# A nanobody against a bacterial carrier domain-containing protein

The target is a carrier domain-containing protein from bacteria.

Target sequence: MNTTAEALRSFVVENFLFGADTPFTDQDSLLEQGIIDSTGVLELITFLESRYQIAIADEELVPENLDSIANLTRFVTAKCGTGNRPAAQPVTAT

Starting nanobody, numbered sequentially along the chain: QVQLQESGGGLVQAGDSLRLSCAASGRTSNIYTMGWFRQAPGKEREFVAGIIWNTGFTHYADFVKGRFTISRDNVKNTVYLQMNSLKPEDTAVYYCAARLVEYTGGTLHRTQYWGQGTQVTVSS

Predicted complex (target, then binder):
Amino acid sequence: MNTTAEALRSFVVENFLFGADTPFTDQDSLLEQGIIDSTGVLELITFLESRYQIAIADEELVPENLDSIANLTRFVTAKCGTGNRPAAQPVTAT
Amino acid sequence: QVQLQESGGGLVQAGDSLRLSCAASGRTSNIYTMGWFRQAPGKEREFVAGIIWNTGFTHYADFVKGRFTISRDNVKNTVYLQMNSLKPEDTAVYYCAARLVEYTGGTLHRTQYWGQGTQVTVSS
């Protein structure tokens, strides 16, 4: 079964590494290894928003969310768990 | 908008070395990754080596580890493939590739360019 981690790994490999065999583990830092830079983050965000139908705010563009396949998997899973909607709900005083 | 020109191919004997060059021109500021692919007659084009432009991260297909080295010259917008210990099975047309990332009008565009190729022939 193709998991979220597998899809993210495939995206990184296909878009940044020409589809070659994966030279990193899911826990390896994508930023420190140099696989992703600031331009690569923009491409990654576009993919995530399109593939998973989510909205990613600028404040969410941090290494805790983006710096490894493991971090990306947790981040995407959490965003999809909220139904791709902001958590904000109207406060009704009735 | 990007042109890639390979050079350095030729006929060599097994065990020889050869250095390929690929010069990028045009709108090169958005190049993310450059690399080399090859295609032997009757075979699919296959990845050889890649380099992330801004960071210098390199990676290689399993069949070339230890024999080929990719490098870059950011001033000349050129990538190189140093090919050592060449074997007859390395005979192929070698293609330079560049992956660009371009953000225009709120849309991220991903474009890949190919060179025309340079022939490498390794005789036994």
């Amino acid at each position: 079964m193709n998991t979220t981690a597998e899809a993210l790994r495939s995206f990184v490999v296909e878009n940044f590494l020409f589809g070659a065999d994966t030279p990193f583990t899911d826990q390896d830092s994508l930023l420190e290894q140099g696989i992703i830079d600031s331009t690569g983050v923009l491409e990654l965000i576009t993919f995530l928003e399109s593939r998973y139908q989510i909205a990613i705010a600028d404040e969410e563009l941090v290494p805790e969310n983006l710096d490894s396949i493991a971090n990306l998997t947790r981040f995407v899973t959490a965003k999809c768990g909220t139904g791709n909607r902001p958590a904000a709900q109207p406060v009704t005083a009735t | 908008q990007v042109q890639l020109q390979e050079s350095g191919g030729g006929l060599v004997q097994a065990g020889d070395s050869l250095r390929l060059s690929c010069a990028a021109s045009g709108r090169t500021s958005n190049i993310y990754t450059m690399g080399w692919f090859r295609q032997a007659p009757g075979k699919e084009r296959e990845f050889v080596a890649g380099i992330i432009w801004n960071t210098g991260f390199t990676h290689y297909a399993d069949f070339v580890k230890g024999r080929f080295t990719i490098s870059r010259d950011n001033v000349k917008n050129t990538v190189y493939l140093q090919m050592n210990s060449l074997k007859p099975e390395d005979t192929a047309v070698y293609y330079c590739a560049a992956r660009l990332v371009e953000y225009t009008g709120g849309t991220l565009h991903r474009t890949q360019y190919w060179g025309q190729g340079t022939q490498v022939t390794v005789s036994s």

All structures and binding outcomes here are computer predictions rather than measurements.

## CDR1, CDR2 and their neighbours

Compared with the starting design, our first incumbent, the binder carrying p.Phe57Leu/p.Ala97Leu shows a large loss of predicted affinity. In the incumbent, CDR2's Phe57 rests against target Leu17, Gln33, Gly34 and Ile35, while CDR3's Ala97 touches target Phe18. The variant has no reliable pose, so we cannot tell whether losing the ring or enlarging position 97 is responsible.

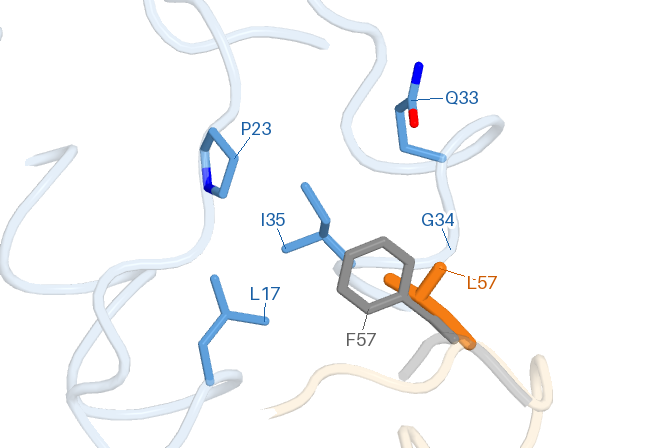
The p.Phe57Leu swap near target Leu17, Gln33, Gly34 and Ile35, with the old side chain gray, the new one orange and target residues blue. Only one of the repeated predictions is pictured each time, with dashes for its possible hydrogen bonds; the text counts only contacts that most of the models share.

The predicted binding verdict on p.Tyr32Asp/p.Asn54Leu is much worse. CDR1's Tyr32 lies against target Phe16, Asp37, Thr39 and Gly40 and hydrogen-bonds to the backbone of Ile35 and Asp37. Its replacement puts a negative charge near target Asp37 and Glu43, which probably repel it. In CDR2, Leu54 still touches target Asp37 but cannot make Asn54's hydrogen bond.

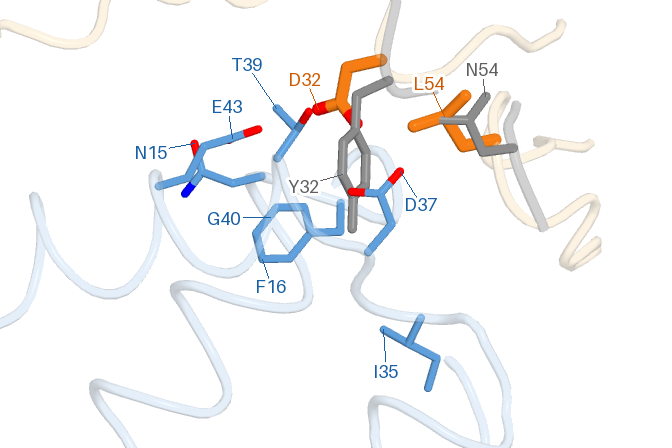
The p.Tyr32Asp/p.Asn54Leu swaps with target Phe16, Asp37 and Glu43.

For p.Tyr32Leu/p.Thr33Ser/p.Phe57Arg/p.Leu108Met, the predicted call is greatly weakened binding. This step removes the binder's rings at 32 and 57, and also alters Thr33, beside target Phe16 and Phe18, and Leu108, against target Glu43 and Thr46. Without a dependable pose, no single swap can be blamed.

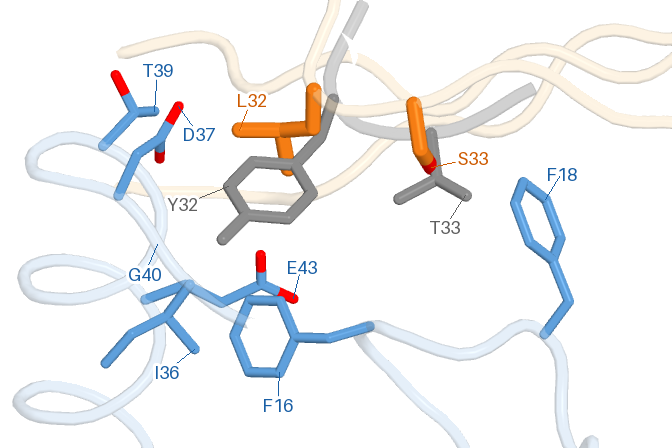
The p.Tyr32Leu/p.Thr33Ser swaps with target Phe16, Phe18 and Asp37.

Once p.Tyr32Phe/p.Thr33Ile is introduced, the binder is predicted to be neither tighter nor weaker. Phe32 keeps contact with target Phe16 and Thr39 but lacks tyrosine's hydrogen bonds. Ile33 gives up a bond to the target's Phe16 backbone and touches Leu17 and Phe18. Binder His59 gains a bond to the target's Leu17 backbone, and binder Arg99 reaches target Asn15. These gains may offset the losses. The incumbent stays.

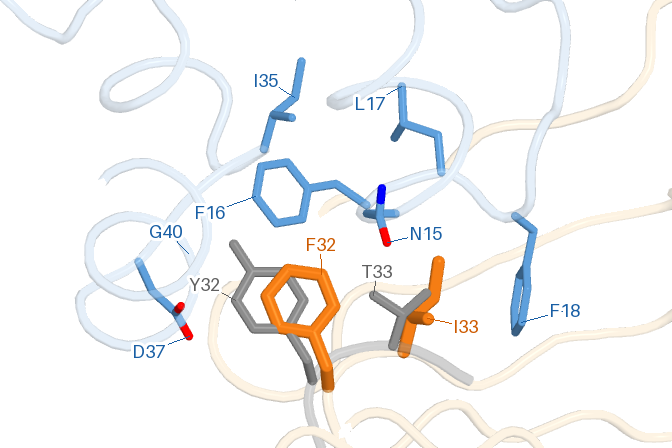
The p.Tyr32Phe/p.Thr33Ile swaps with target Phe16, Leu17, Phe18 and Asp37.

For the p.Thr33Ala variant, predicted affinity improves, and it becomes the incumbent. Ala33 keeps the contact with target Phe18 and drops threonine's hydrogen bond to the target's Phe16 backbone. That bond is evidently dispensable. A small nonpolar group may sit more comfortably beside the ring, though the contacts alone do not explain the gain.

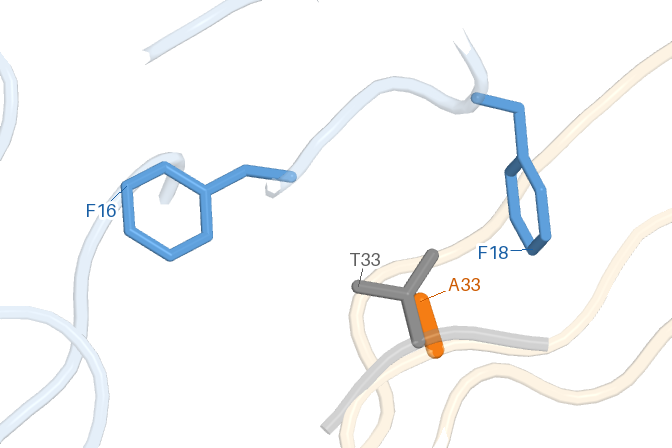
The p.Thr33Ala swap with target Phe16 and Phe18.

If p.Tyr32Met/p.Thr55Tyr/p.Phe57Trp/p.Leu108Glu is introduced, binding is expected to weaken sharply. No credible pose emerges, and there are several suspects. The binder loses its ring at 32, gains bulk at 55 and 57 where CDR2 meets target Gly34, and puts an acid at a position that touched target Glu43.

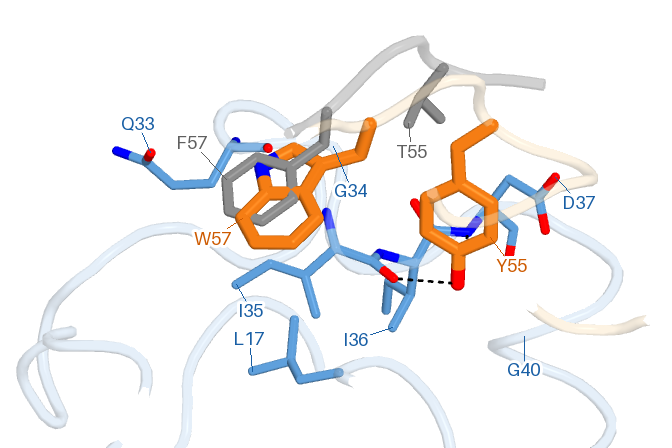
The p.Phe57Trp/p.Thr55Tyr swaps with target Leu17, Gln33, Gly34 and Ile35.

## Position 57 and the CDR3 contacts

Against the incumbent, the binder carrying p.Phe57Tyr/p.Leu108Phe shows a loss of predicted affinity. Tyr57 keeps the same target partners as phenylalanine. In CDR3, Phe108 spreads over target Leu42, Glu43 and Thr46, where leucine was touching only Glu43. However, binder Arg110 stops packing against target Glu43, so the larger ring may compete with it for room.

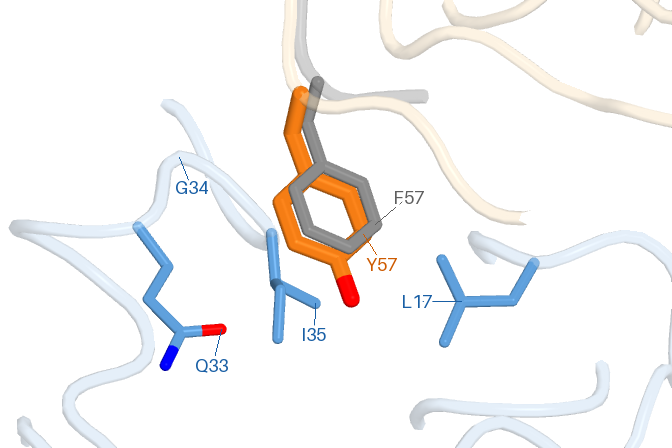
The p.Phe57Tyr swap with target Leu17, Gln33, Gly34 and Ile35.

The predicted verdict on p.Phe57Tyr/p.Leu108Phe/p.Arg110Pro/p.Gln112Met is improved binding, and all four swaps enter the incumbent. Tyr57 and Phe108 make the same contacts as in the previous step, so the difference lies with positions 110 and 112. Pro110 has no lasting target contact, giving up arginine's hydrogen bond to target Asn15 and salt bridge with Glu43. Met112 offers target Phe18 a more hydrophobic neighbour than glutamine. That better match, or proline's stiffening of the loop, could account for the gain.

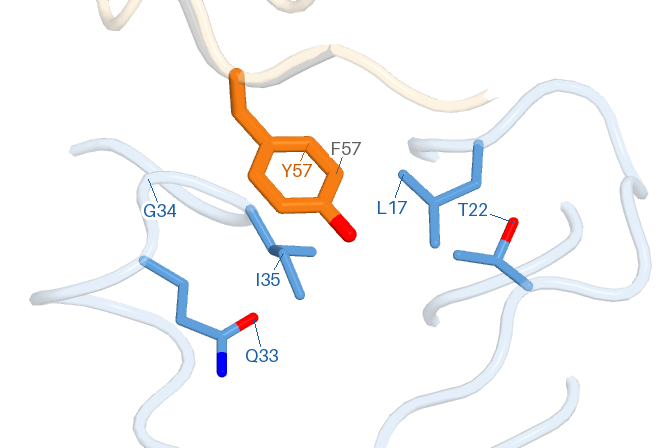
The p.Phe57Tyr swap with target Leu17, Thr22, Gln33, Gly34 and Ile35.

With p.Ser29Asp/p.Asn30Ser/p.Thr104Ile/p.Met112Ile, the predicted call is essentially unchanged binding, and the incumbent stands. Binder positions 29, 30 and 104 make no persistent target contact before or after. Ile112 only grazes target Phe18, and binder His59 loses touch with target Thr22, apparently at little net cost.

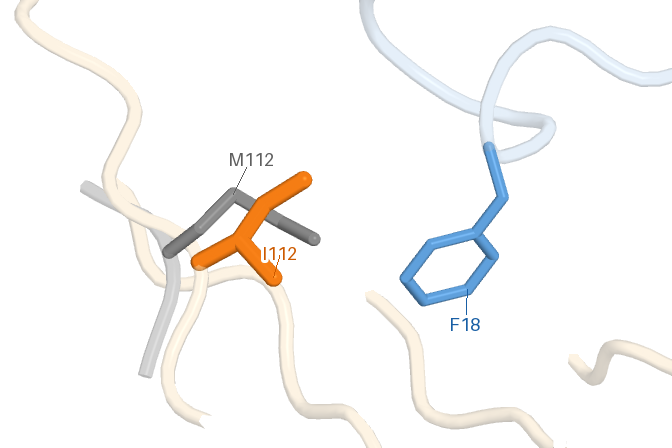
The p.Met112Ile swap with target Phe18.

## Around target Gly34

Once p.Thr55Ala is introduced, the binder is predicted to become much weaker. Thr55 both touches target Gly34 and hydrogen-bonds to its backbone. Alanine keeps the touch but has no hydroxyl for the bond, and binder Ile52 also loses contact with target Phe16. Since this swap comes alone, it suggests that the hydroxyl helps hold CDR2 in place.

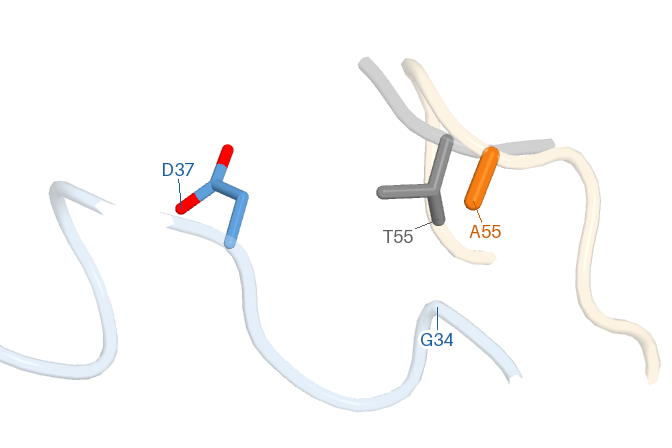
The p.Thr55Ala swap with target Gly34 and Asp37.

For the p.Tyr57Phe/p.Met112Ile variant, predicted affinity holds steady, and neither swap is kept. Phe57 covers the same target residues as tyrosine, which suggests that the ring matters more than its hydroxyl. Ile112 again only brushes target Phe18.

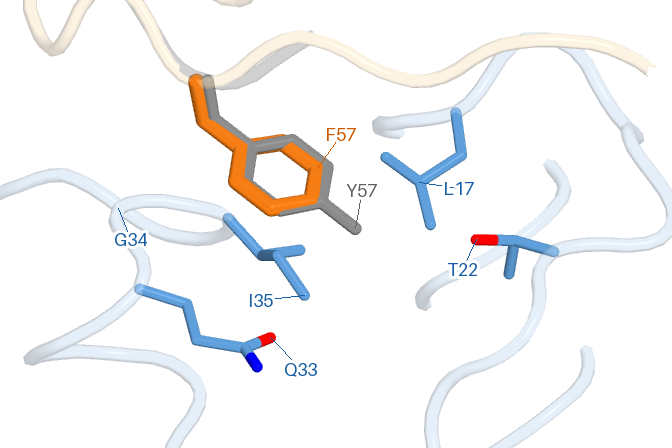
The p.Tyr57Phe swap with target Leu17, Gln33, Gly34 and Ile35.

If p.Tyr32Ile/p.Gly35Ala/p.Thr55Ser/p.Phe108Leu is introduced, binding is expected to weaken. Ile32 touches target Phe16 and Glu43 but loses tyrosine's backbone bonds, and Leu108 reaches only target Thr46. Binder Ala35 meets target Phe18 more fully than glycine, and Ser55 preserves the bond to target Gly34.

CDR2's contacts also rearrange. Ile52 gains target Ile35 and Asp37, Asn54 and Ser55 bond to Asp37 through backbone atoms, Asn54's original bond disappears, and Tyr57 leaves target Leu17. The two lost rings plausibly outweigh the gains, though neither is tested alone.

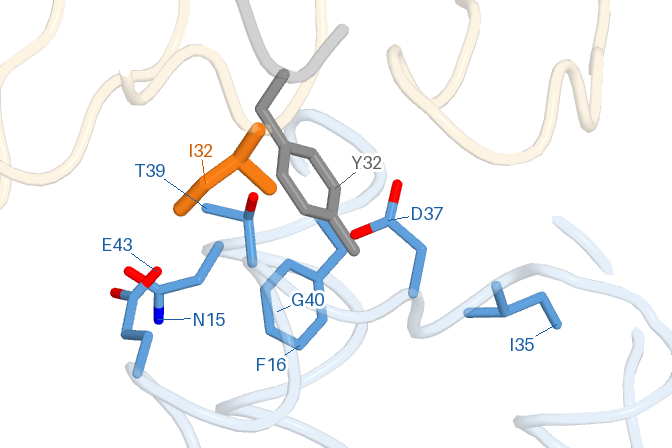
The p.Tyr32Ile swap with target Phe16, Ile35, Asp37 and Glu43.

## Target Phe18, the Glu43 helix and the Gly34 loop

Relative to the incumbent, the binder carrying p.Leu100Thr/p.Met112Trp shows a gain in predicted affinity and takes its place. Binder position 100 has no stable target contact with either residue. Trp112 sets a broad aromatic surface against target Phe18, and binder Ala97 regains contact with that ring. Better enclosure of Phe18 is the likely reason, although Thr100 could help indirectly.

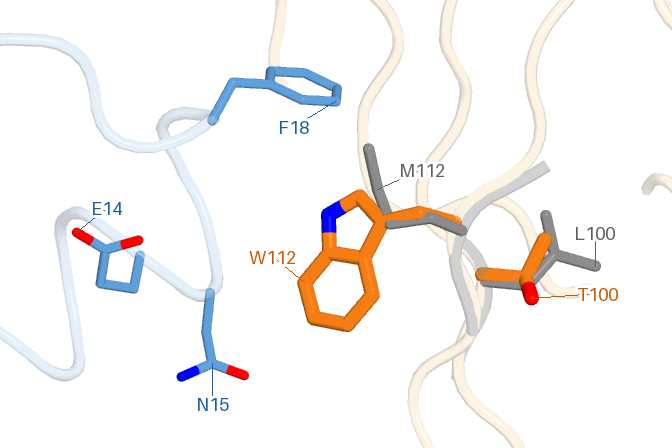
The p.Met112Trp/p.Leu100Thr swaps with target Glu14, Asn15 and Phe18.

The predicted verdict on p.Ser29Phe/p.Tyr57Phe/p.Thr104Ile/p.Trp112Asp is worse binding. Binder positions 29 and 104 remain off the interface, and Phe57 keeps tyrosine's contacts. Asp112 and binder Ala97 both lose touch with target Phe18. Binder Arg99 gains a bond to the target's Glu14 backbone but loses one to Asn15, along with its contact with Phe16. Putting a charge in place of the ring beside Phe18 is the likeliest cause.

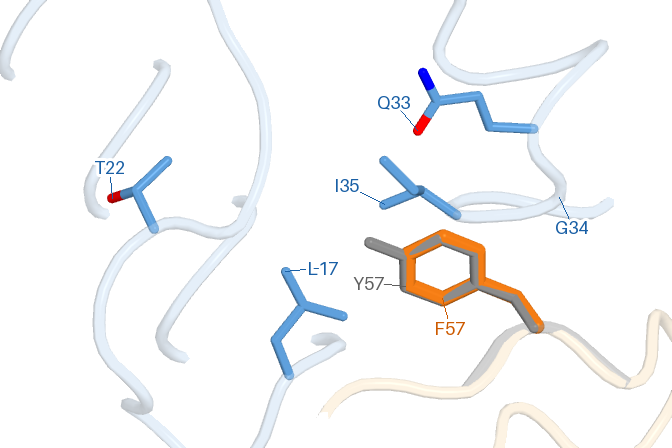
The p.Tyr57Phe swap with target Leu17, Gln33, Gly34 and Ile35.

For p.Ile52Phe/p.Arg99Ile/p.Val101Ile/p.Phe108Trp, the predicted call is far weaker binding. In the incumbent, Arg99 hydrogen-bonds to target Asn15, lies along Phe16 and Phe18, and forms a salt bridge with Glu43. Isoleucine can supply none of those polar interactions. The other swaps add bulk beside target Phe16 and Glu43, and with no trustworthy pose we cannot separate the effects.

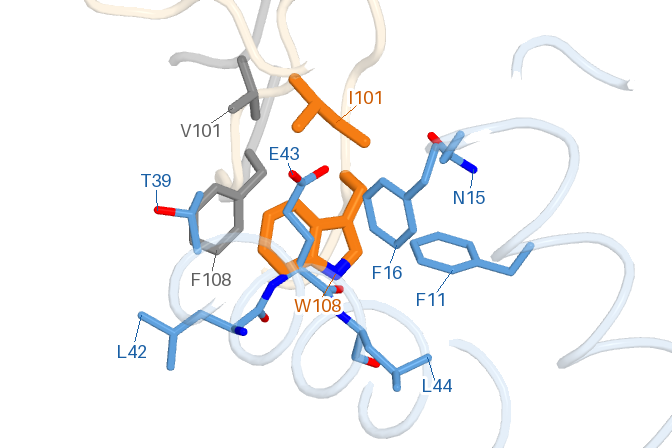
The p.Phe108Trp/p.Val101Ile swaps, laid onto the earlier design's pose, with target Thr39, Leu42 and Glu43.

Once p.Phe108Met is introduced, the binder is predicted to hold about as tightly as before, so Phe108 stays. Methionine reaches the same target residues, Leu42, Glu43 and Thr46. This stretch of helix seems to accept a long hydrophobic side chain whether or not it is aromatic.

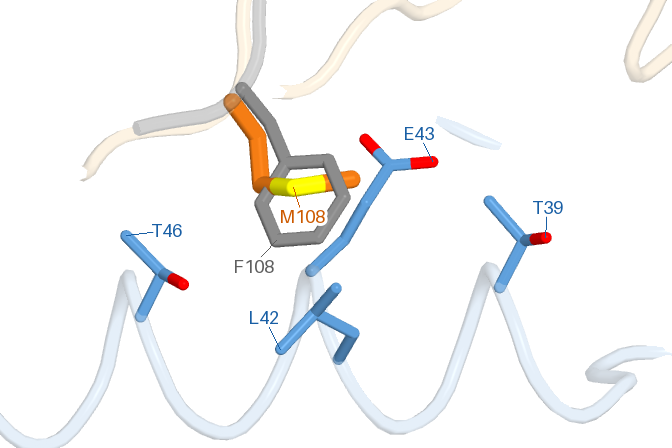
The p.Phe108Met swap with target Leu42, Glu43 and Thr46.

For the p.Thr55Tyr variant, predicted affinity falls steeply, and no convincing pose is found. Tyrosine has a hydroxyl, but carries it at the far end of a ring. It probably cannot fit where threonine bonds to the backbone of target Gly34.

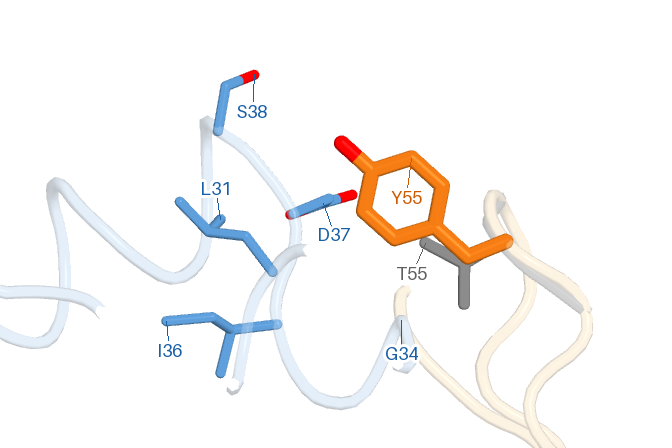
The p.Thr55Tyr swap with target Gly34, Ile36 and Asp37.

## What this target wants

The best design carries p.Thr33Ala/p.Phe57Tyr/p.Leu100Thr/p.Leu108Phe/p.Arg110Pro/p.Gln112Trp. It is predicted to bind far better than the starting nanobody, with a confidently modelled interface.

Final sequence: QVQLQESGGGLVQAGDSLRLSCAASGRTSNIYAMGWFRQAPGKEREFVAGIIWNTGYTHYADFVKGRFTISRDNVKNTVYLQMNSLKPEDTAVYYCAARTVEYTGGTFHPTWYWGQGTQVTVSS

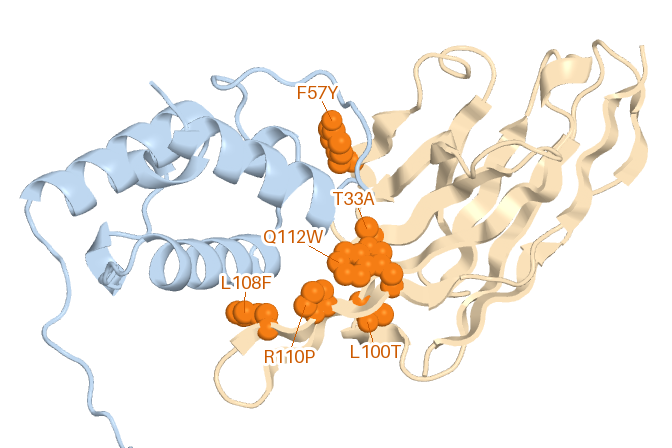
The final complex, with the target pale blue, the binder pale orange and side chains that differ from the start as orange spheres.

The predictions favor a largely hydrophobic enclosure for target Phe18, built from binder Ala33, Phe37, Phe47, Ala97, the stem of Arg99 and Trp112. Small suits position 33, and the best design has a large aromatic at 112.

Along the target's loop from Gln33 to Asp37, they favor a ring at binder positions 32 and 57, where tyrosine and phenylalanine both appear acceptable. Position 55 needs a short hydroxyl-bearing side chain, with threonine the best supported. Asn54 supplies a hydrogen bond to target Asp37, though it is never varied alone.

On the target's helices, the predictions favor phenylalanine or methionine at binder position 108, and keeping Arg99 to link target Asn15 and Glu43. Arg110's salt bridge is expendable in the combination tested.

The clearest swaps to avoid are alanine and tyrosine at binder position 55. On evidence from combined swaps only, the predictions also disfavor acids at 32, 108 or 112 and the loss of the ring at 32 or 57.